Q: The target is the cell division protein SepF from Oscillospiraceae, possibly just one domain of it.

Target sequence: MDRQMYSAASSDNMRPRIVICAPDRLEQTEDIVDQLQSGSSVLLNLGTSRRDIARRLLDFIAGVAYHNDNQVRRVAPSAYLILPYDAEVEADGYDDRYCG

Starting nanobody, numbered sequentially along the chain: EVQLVESGGGLVQPGGSLRLSCAASGRTFSNLSMAWFRQAPGQEREFVAGISFIEDEPLYADSVRGRFTNSRDNSKNTLYLQMNSLRAEDTAVYYCAASFSFDLDGRLRPSDMNYWGQGTLVTVSS

The two are predicted to dock like this:
């Protein structure tokens, strides 16, 4: 019983998920936190929210990311990739050879 | 938990240069906004330069703009302050600070920072 349940939980943890979130209200932060705590990565799109709401959303997510030791990367002016602490990250956008 | 250790302070003549370093450990500092503050004797701690997480462009206090260059090297978890054309009024203890707020705009007071180094003394004297 315990070994089988252990194995199943390990299998689920090896399956990364990416959730795309486009929140425009502070109440939606709880769903984002739930995704991060379940081991999912979040692509956070703030392009459609008001600037004051986007700033408050980022403040809340920054606190969560700090507590959980999440990795955070800005991938566009209003878009952020939030990753589990153990995710391997490769930053292709930093290579000037590709951006010419 | 983040630990910040400053180095590079010392005695320098007016017009001289120094480079301060702040080594960060514990967490990847690329997730943090980071700043330099300074405190002269009898004065309040004041903002010098900072880099928000959401921006690569540094912010500067007017008193140091054009003379100081703030930069960071994420591969070494290190924040740098290159100080050129030093003046007597630059004499102070310089502190490295970090915030988990992603945007330092309007948040440049000491109370907006979550972590502090112990400081490094810079003395500009003839």
């Amino acid at each position: 019983m315990d070994r089988q349940m252990y194995s199943a939980a390990s299998s689920d943890n090896m399956r990364p998920r990416i959730v795309i979130c486009a929140p425009d209200r502070l109440e939606q932060t709880e769903d984002i936190v739930d995704q991060l705590q379940s081991g999912s990565s979040v692509l956070l799109n703030l392009g459609t929210s008001r600037r004051d709401i986007a700033r408050r959303l980022l403040d809340f997510i920054a606190g969560v990311a700090y507590h959980n030791d999440n990795q955070v990367r800005r991938v566009a002016p209003s878009a952020y990739l939030i990753l589990p602490y153990d995710a391997e990250v490769e930053a292709d956008g930093y290579d000037d050879r590709y951006c010419g | 938990e983040v630990q910040l250790v400053e180095s590079g302070g010392g005695l320098v003549q007016p017009g001289g240069s120094l480079r301060l370093s702040c080594a960060a450990s514990g967490r990847t500092f690329s997730n943090l906004s980071m700043a330099w503050f300074r405190q002269a004797p009898g004065q309040e701690r004041e903002f010098v330069a900072g880099i928000s997480f959401i921006e690569d462009e540094p912010l500067y206090a007017d008193s140091v703009r054009g003379r100081f260059t703030n930069s960071r090297d994420n591969s070494k978890n290190t924040l740098y302050l290159q100080m050129n054309s030093l003046r007597a009024e630059d004499t102070a203890v310089y502190y490295c600070a970090a915030s988990f707020s992603f945007d330092l705009d309007g948040r440049l007071r000491p109370s907006d920072m979550n972590y502090w180094g112990q400081g490094t003394l810079v003395t500009v004297s003839s």

A: All structures and outcomes here are computed, not measured, with each effect judged by comparing predicted interfaces.

Q: What does F102M do in the nanobody's CDR3?

A: It is predicted to bind worse than the starting design, our first reference. Phe102 rests against the target's Leu58, Ala62 and Val72, whereas the methionine candidate cannot be placed reliably. A flat, rigid ring may fill this hydrophobic patch better than a flexible chain.

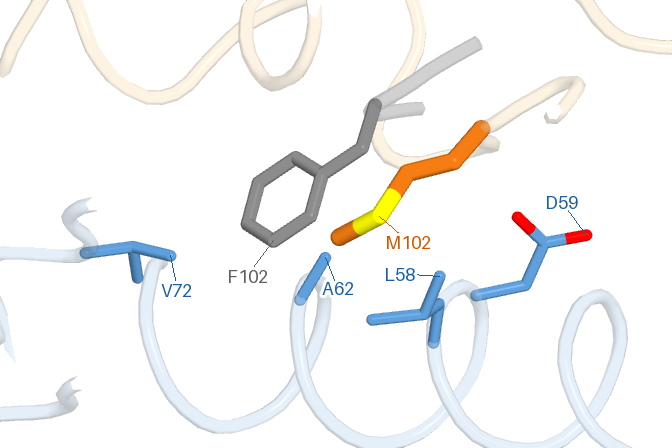
F102M near target Leu58, Ala62 and Val72, with the old side chain gray, the new one orange and target residues blue. Only one of the repeated predictions is pictured each time, with dashes for its possible hydrogen bonds; a bond that most other predictions lack is treated as absent in the text.

Q: And F102V with D105S, both in CDR3?

A: Predicted affinity decreases, and the binding position is again uncertain. Valine may be too short for the same patch, but the replacement of Asp105, whose backbone hydrogen-bonds to target Arg55, could also contribute.

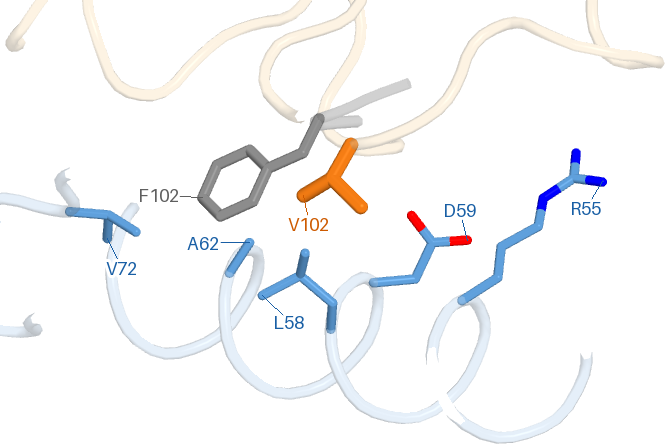
F102V beside target Leu58, Ala62 and Val72.

Q: What about N31R in CDR1 with S101R in CDR3?

A: This candidate is predicted to bind better and becomes the reference. Asn31 hydrogen-bonds to the target backbone at Asn70 and Val72; Arg31 does so at Ala65, Asp69 and Asn70, and adds a salt bridge to Asp69. Ser101 has no steady partner, while Arg101 pairs with target Asp59. The pose shifts, bringing binder Leu32 onto target Tyr66 and taking binder Tyr115 off it. Matching positive charges to these aspartates plausibly helps, though neither replacement can be credited alone.

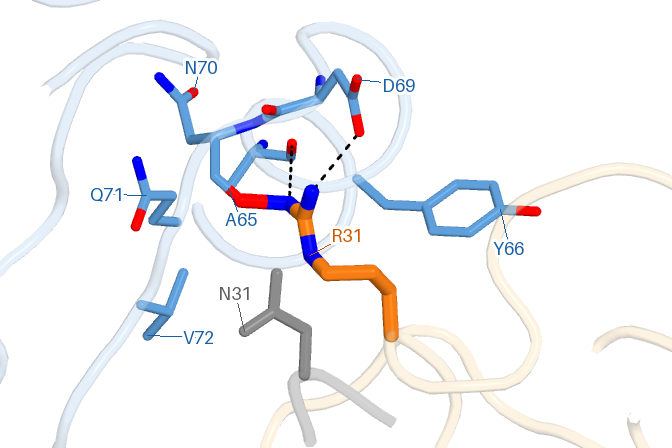
N31R near target Ala65, Asp69, Asn70 and Val72.

Q: How does L32K in CDR1 fare?

A: Predicted affinity decreases sharply, and no dependable pose emerges. Leu32 lies against target Tyr66, and a charged lysine is probably a poor substitute in that hydrophobic contact.

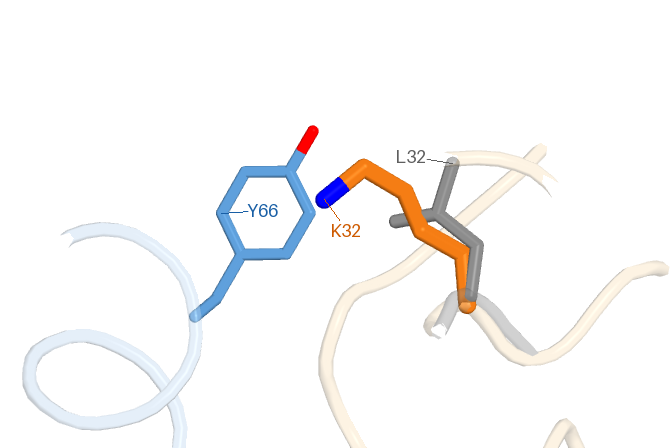
L32K beside target Tyr66, with the variant laid onto the earlier design's pose.

Q: Suppose F53P in CDR2 is combined with R107K in CDR3?

A: Predicted affinity is about unchanged, so the reference stays. Phe53 touches target Val72, and Arg107 pairs with target Asp59 while sitting near the like-charged Arg55. Neither new residue keeps a steady contact. Gains elsewhere may compensate, as binder Ile54 reaches target Tyr80 and binder Phe100 reaches target Ala62.

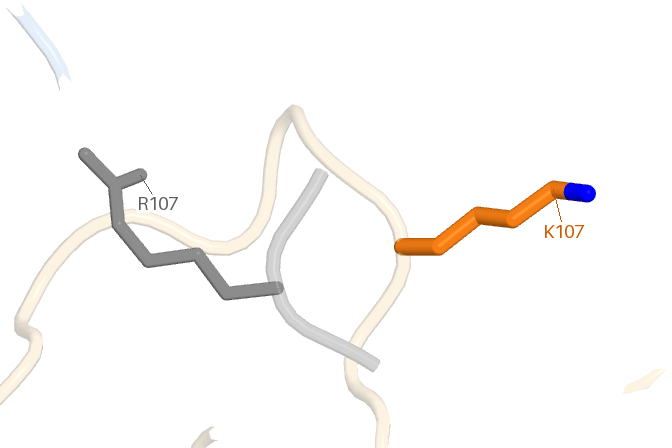
R107K, with the old binder laid onto the new pose and no target residue close enough to draw.

Q: What happens with R101L, F102L and D103E in CDR3?

A: Together they are predicted to bind worse. Leu101 still touches target Asp59 but cannot form arginine's salt bridge. Leu102 keeps target Leu58, Ala62 and Val72, yet misses Ala65 and Tyr80, which the reference's ring reaches. Glu103 retains aspartate's salt bridge to target Arg74 and adds contacts, including a hydrogen bond to Tyr80. The losses at binder positions 101 and 102 seem the likelier cause.

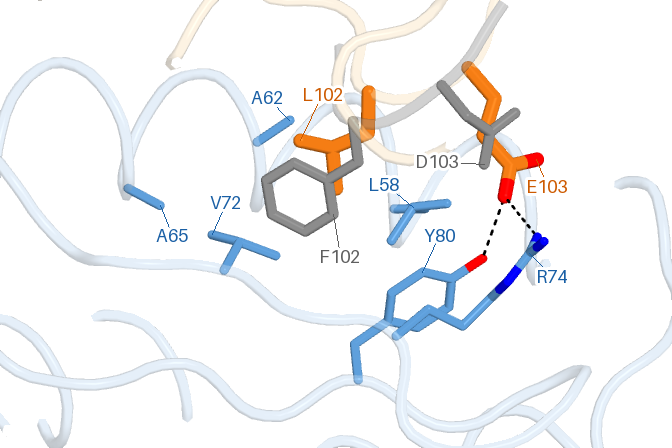
F102L and D103E among target Leu58, Ala62, Val72, Arg74 and Tyr80.

Q: And T28G in CDR1?

A: Predicted affinity increases, making this the reference. Threonine and glycine both only graze target Tyr66, so direct contact does not explain it. Glycine's flexibility may let the binder settle differently: its Arg27 backbone now hydrogen-bonds to target Tyr66, its Ile54 meets Tyr80 and its Phe100 meets Ala62, although its Arg31 loses hydrogen bonds to the target backbone.

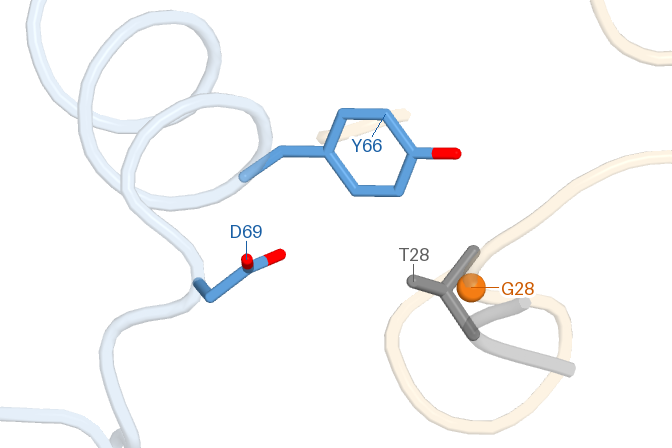
T28G near target Tyr66 and Asp69.

Q: What comes of S33N in CDR1 with I54V and E55D in CDR2?

A: The candidate is predicted to bind worse. Ile54 spans target Val72, Arg74 and Tyr80, while the smaller valine reaches only Val72. Asp55 preserves glutamate's salt bridge to target Arg74, and binder position 33 has no steady contact either way. Lost packing at 54 is a reasonable but unisolated suspect.

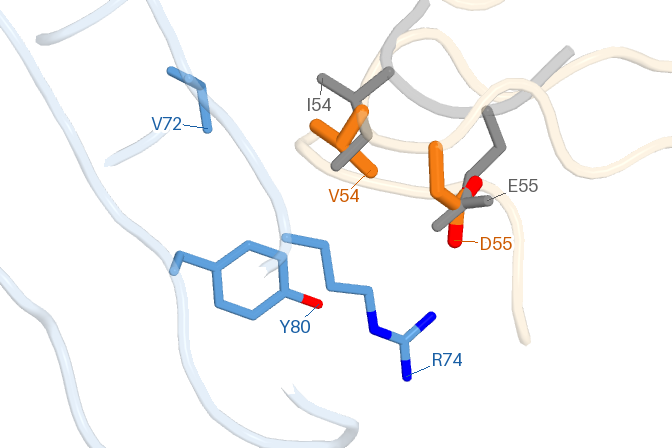
I54V and E55D beside target Val72, Arg74 and Tyr80.

Q: What does E55Y do by itself?

A: Predicted affinity decreases. The binder's Glu55 forms a salt bridge with target Arg74, which tyrosine merely brushes, and neighbouring Ile54 loses target Val72. That suggests the negative charge is useful here.

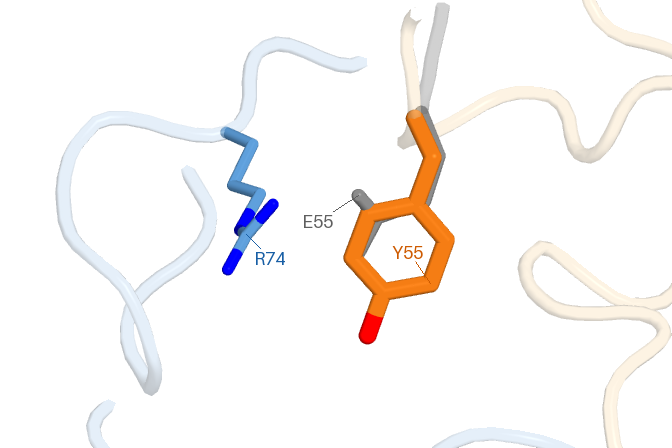
E55Y near target Arg74, with the old binder laid onto the new pose.

Q: And F53P alone?

A: It makes little difference to predicted affinity and is not kept. Proline gives up phenylalanine's contact with target Val72, and binder Ile54 slips off target Arg74. The ring at 53 therefore appears dispensable.

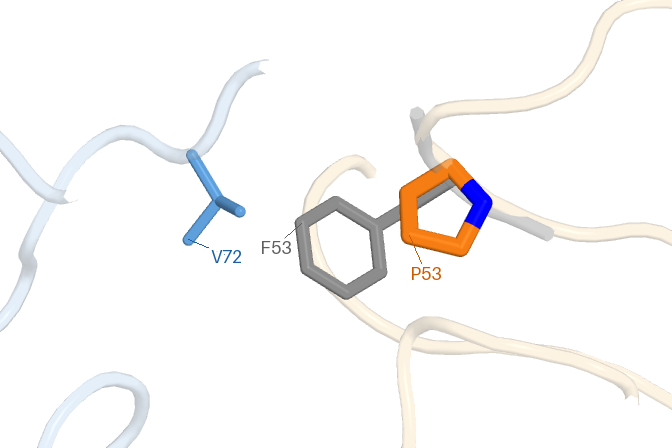
F53P beside target Val72.

Q: How about R31M in CDR1?

A: This is predicted to bind much worse, with no trustworthy pose. In the reference, Arg31 lies against target Tyr66 and Asp69 and forms a salt bridge with the latter. Methionine is long but uncharged, so length alone seems insufficient.

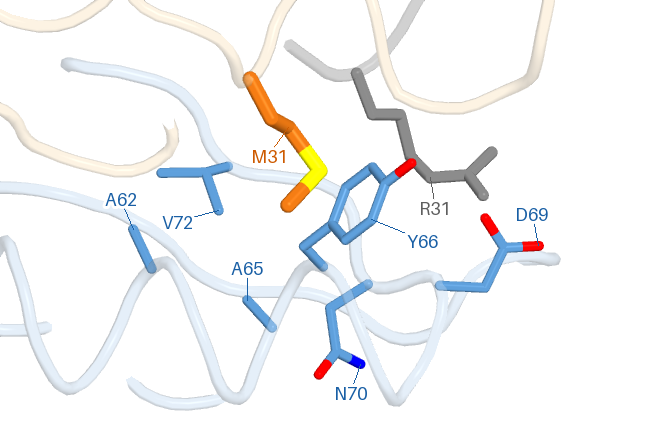
R31M near target Tyr66, Asp69 and Asn70.

Q: And R31I?

A: Again predicted affinity decreases steeply, and the placement is uncertain. Branched, nonpolar isoleucine cannot pair with target Asp69 either, which supports a role for arginine's charged tip.

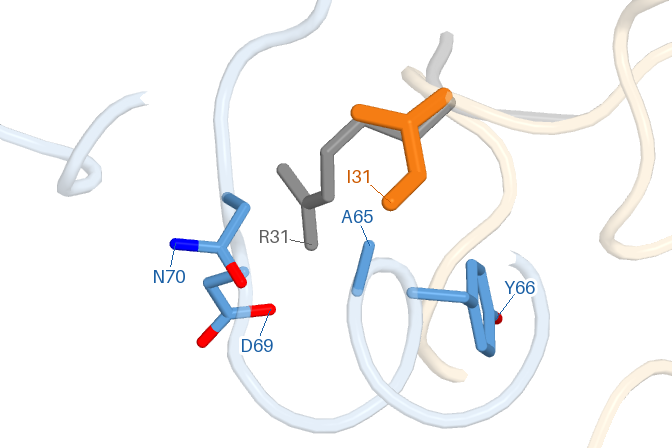
R31I near target Tyr66 and Asp69, with the variant laid onto the earlier design's pose.

Q: What follows from D56Q in CDR2 with F102M and D105W in CDR3?

A: The combination is predicted to bind far worse. Met102 keeps target Leu58, Ala62 and Val72 but loses Tyr80. Asp105 pairs with target Arg74 in the reference; tryptophan instead leans on target Arg55 and Leu58. Binder position 56 has no steady partner before or after. Losing both the ring and the salt bridge could explain the drop.

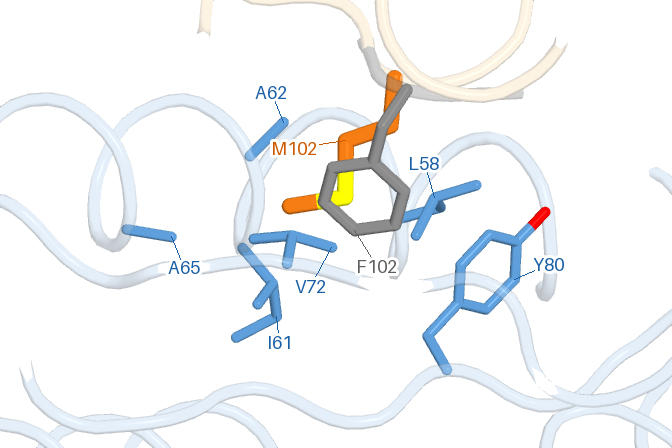
F102M among target Leu58, Ala62, Val72 and Tyr80.

Q: What about R27N in CDR1 with R101Y and R107W in CDR3?

A: There is a large decrease in predicted affinity, and the complex cannot be modelled with confidence. The replacements remove the charges that pair Arg27 with target Asp69 and Arg101 with target Asp59. Arg107 has no steady contact in the reference, so those salt bridges are the more obvious suspects.

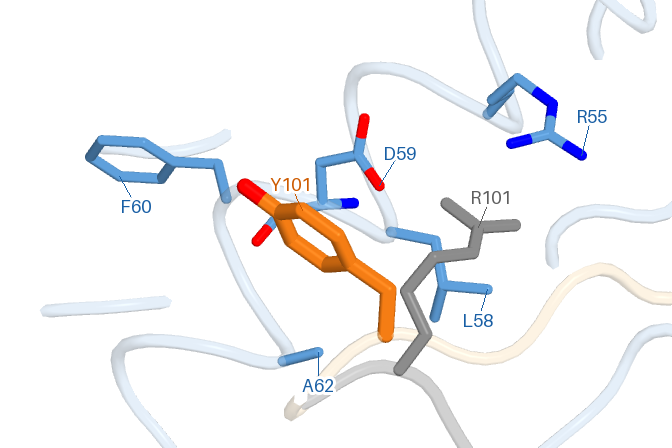
R101Y near target Arg55 and Asp59, with the variant laid onto the earlier design's pose.

Q: And I54V in CDR2 with S111E in CDR3?

A: This pair is predicted to bind much worse. Valine holds none of isoleucine's contacts with target Val72, Arg74 and Tyr80, and binder position 111 has no steady partner as serine or glutamate. Both candidates carrying Val54 fare poorly, hinting that isoleucine's extra carbon matters, though each carries other replacements.

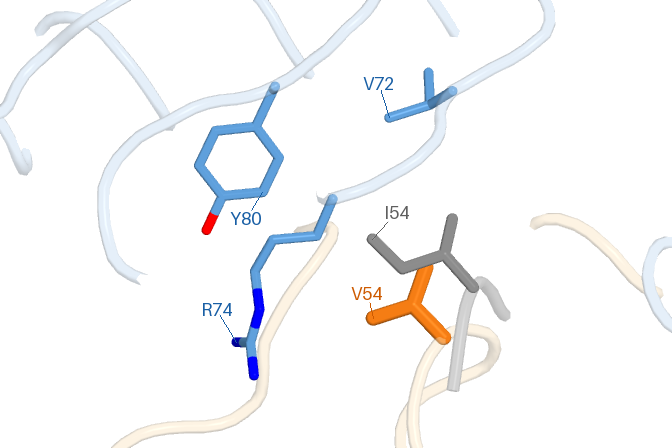
I54V near target Val72, Arg74 and Tyr80.

Q: What does E55L do in CDR2?

A: Predicted affinity decreases greatly, leaving no convincing pose. Like tyrosine, leucine cannot reproduce glutamate's salt bridge to target Arg74, again suggesting that an acid belongs here.

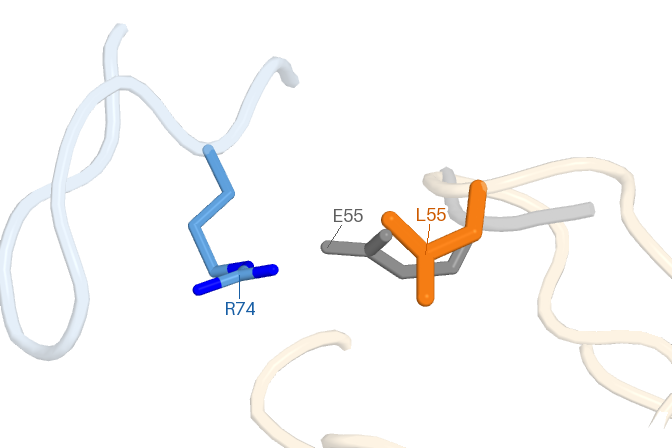
E55L beside target Arg74.

Q: How do F100Y, D103E and Y115H fare together in CDR3?

A: They are predicted to bind better, and all pass into the reference. Tyr100 keeps phenylalanine's contacts with target Ala62, Gly63, Tyr66 and His67. Asp103 touches target Leu58 in the outgoing reference, while the longer Glu103 lies against target Arg74 and Tyr80, forming a salt bridge and a hydrogen bond respectively. His115 gives up only a glancing contact with target Tyr66, and binder Phe102 gains target Ala65 and Ile82. Glu103 is a plausible contributor, but it is never tried alone and also appears in a candidate predicted to bind worse.

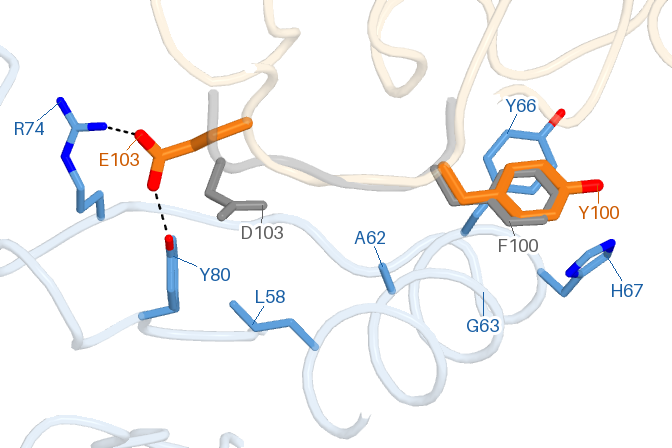
F100Y and D103E near target Ala62, Tyr66, His67, Arg74 and Tyr80.

Q: And R31N in CDR1 with F53Y in CDR2?

A: Predicted affinity decreases markedly. Asn31 still touches target Tyr66 but loses arginine's hydrogen bond to its backbone and the salt bridge to Asp69. Tyr53 keeps the contact with target Val72 and adds a hydrogen bond to its backbone. Given the other replacements at 31, losing arginine is the likelier cause.

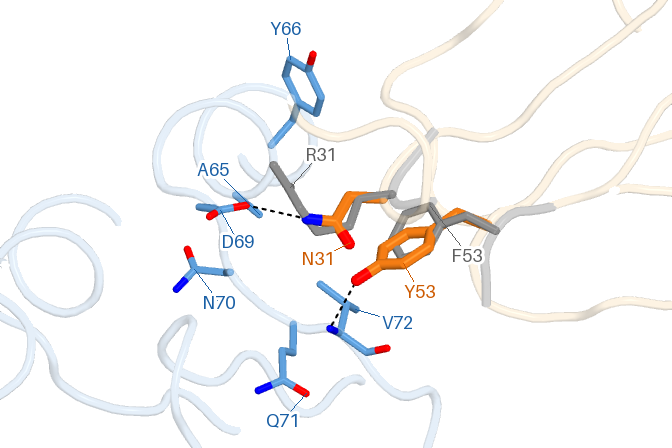
R31N and F53Y near target Tyr66, Asp69 and Val72.

Q: Which design comes out best overall?

A: The one carrying T28G, N31R, F100Y, S101R, D103E and Y115H. It is predicted to bind far better than the start, with a confidently modelled interface.

Its sequence is: EVQLVESGGGLVQPGGSLRLSCAASGRGFSRLSMAWFRQAPGQEREFVAGISFIEDEPLYADSVRGRFTNSRDNSKNTLYLQMNSLRAEDTAVYYCAASYRFELDGRLRPSDMNHWGQGTLVTVSS

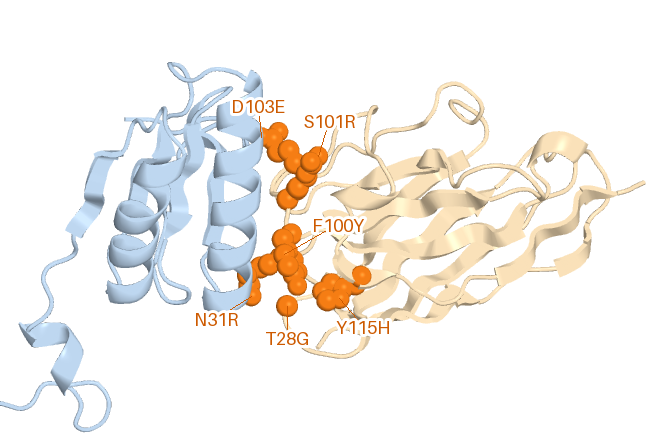
The final complex, with the target pale blue, the binder pale orange and side chains that differ from the start as orange spheres.

Q: What does this target want from a binder?

A: The predictions favor a hydrophobic centre flanked by complementary charges. At the centre, binder Phe102 covers target Leu58, Ala62, Ala65, Val72, Tyr80 and Ile82. An aromatic ring at binder position 100 and leucine at 32 meet target Tyr66, while isoleucine at 54 meets target Val72 and Tyr80.

Around this, they favor binder arginines at 27 and 31 facing target Asp69, arginine at 101 facing Asp59, and glutamates at 55 and 103 facing Arg74. The evidence is firmest for Arg31 and Glu55, where replacements are tried singly. Glycine is preferred to threonine at binder position 28, and 53 is tolerant.

In the binder, the predictions argue against uncharged residues at 31 or 55, lysine at 32, nonaromatic residues at 102 and, less certainly, shortening Ile54.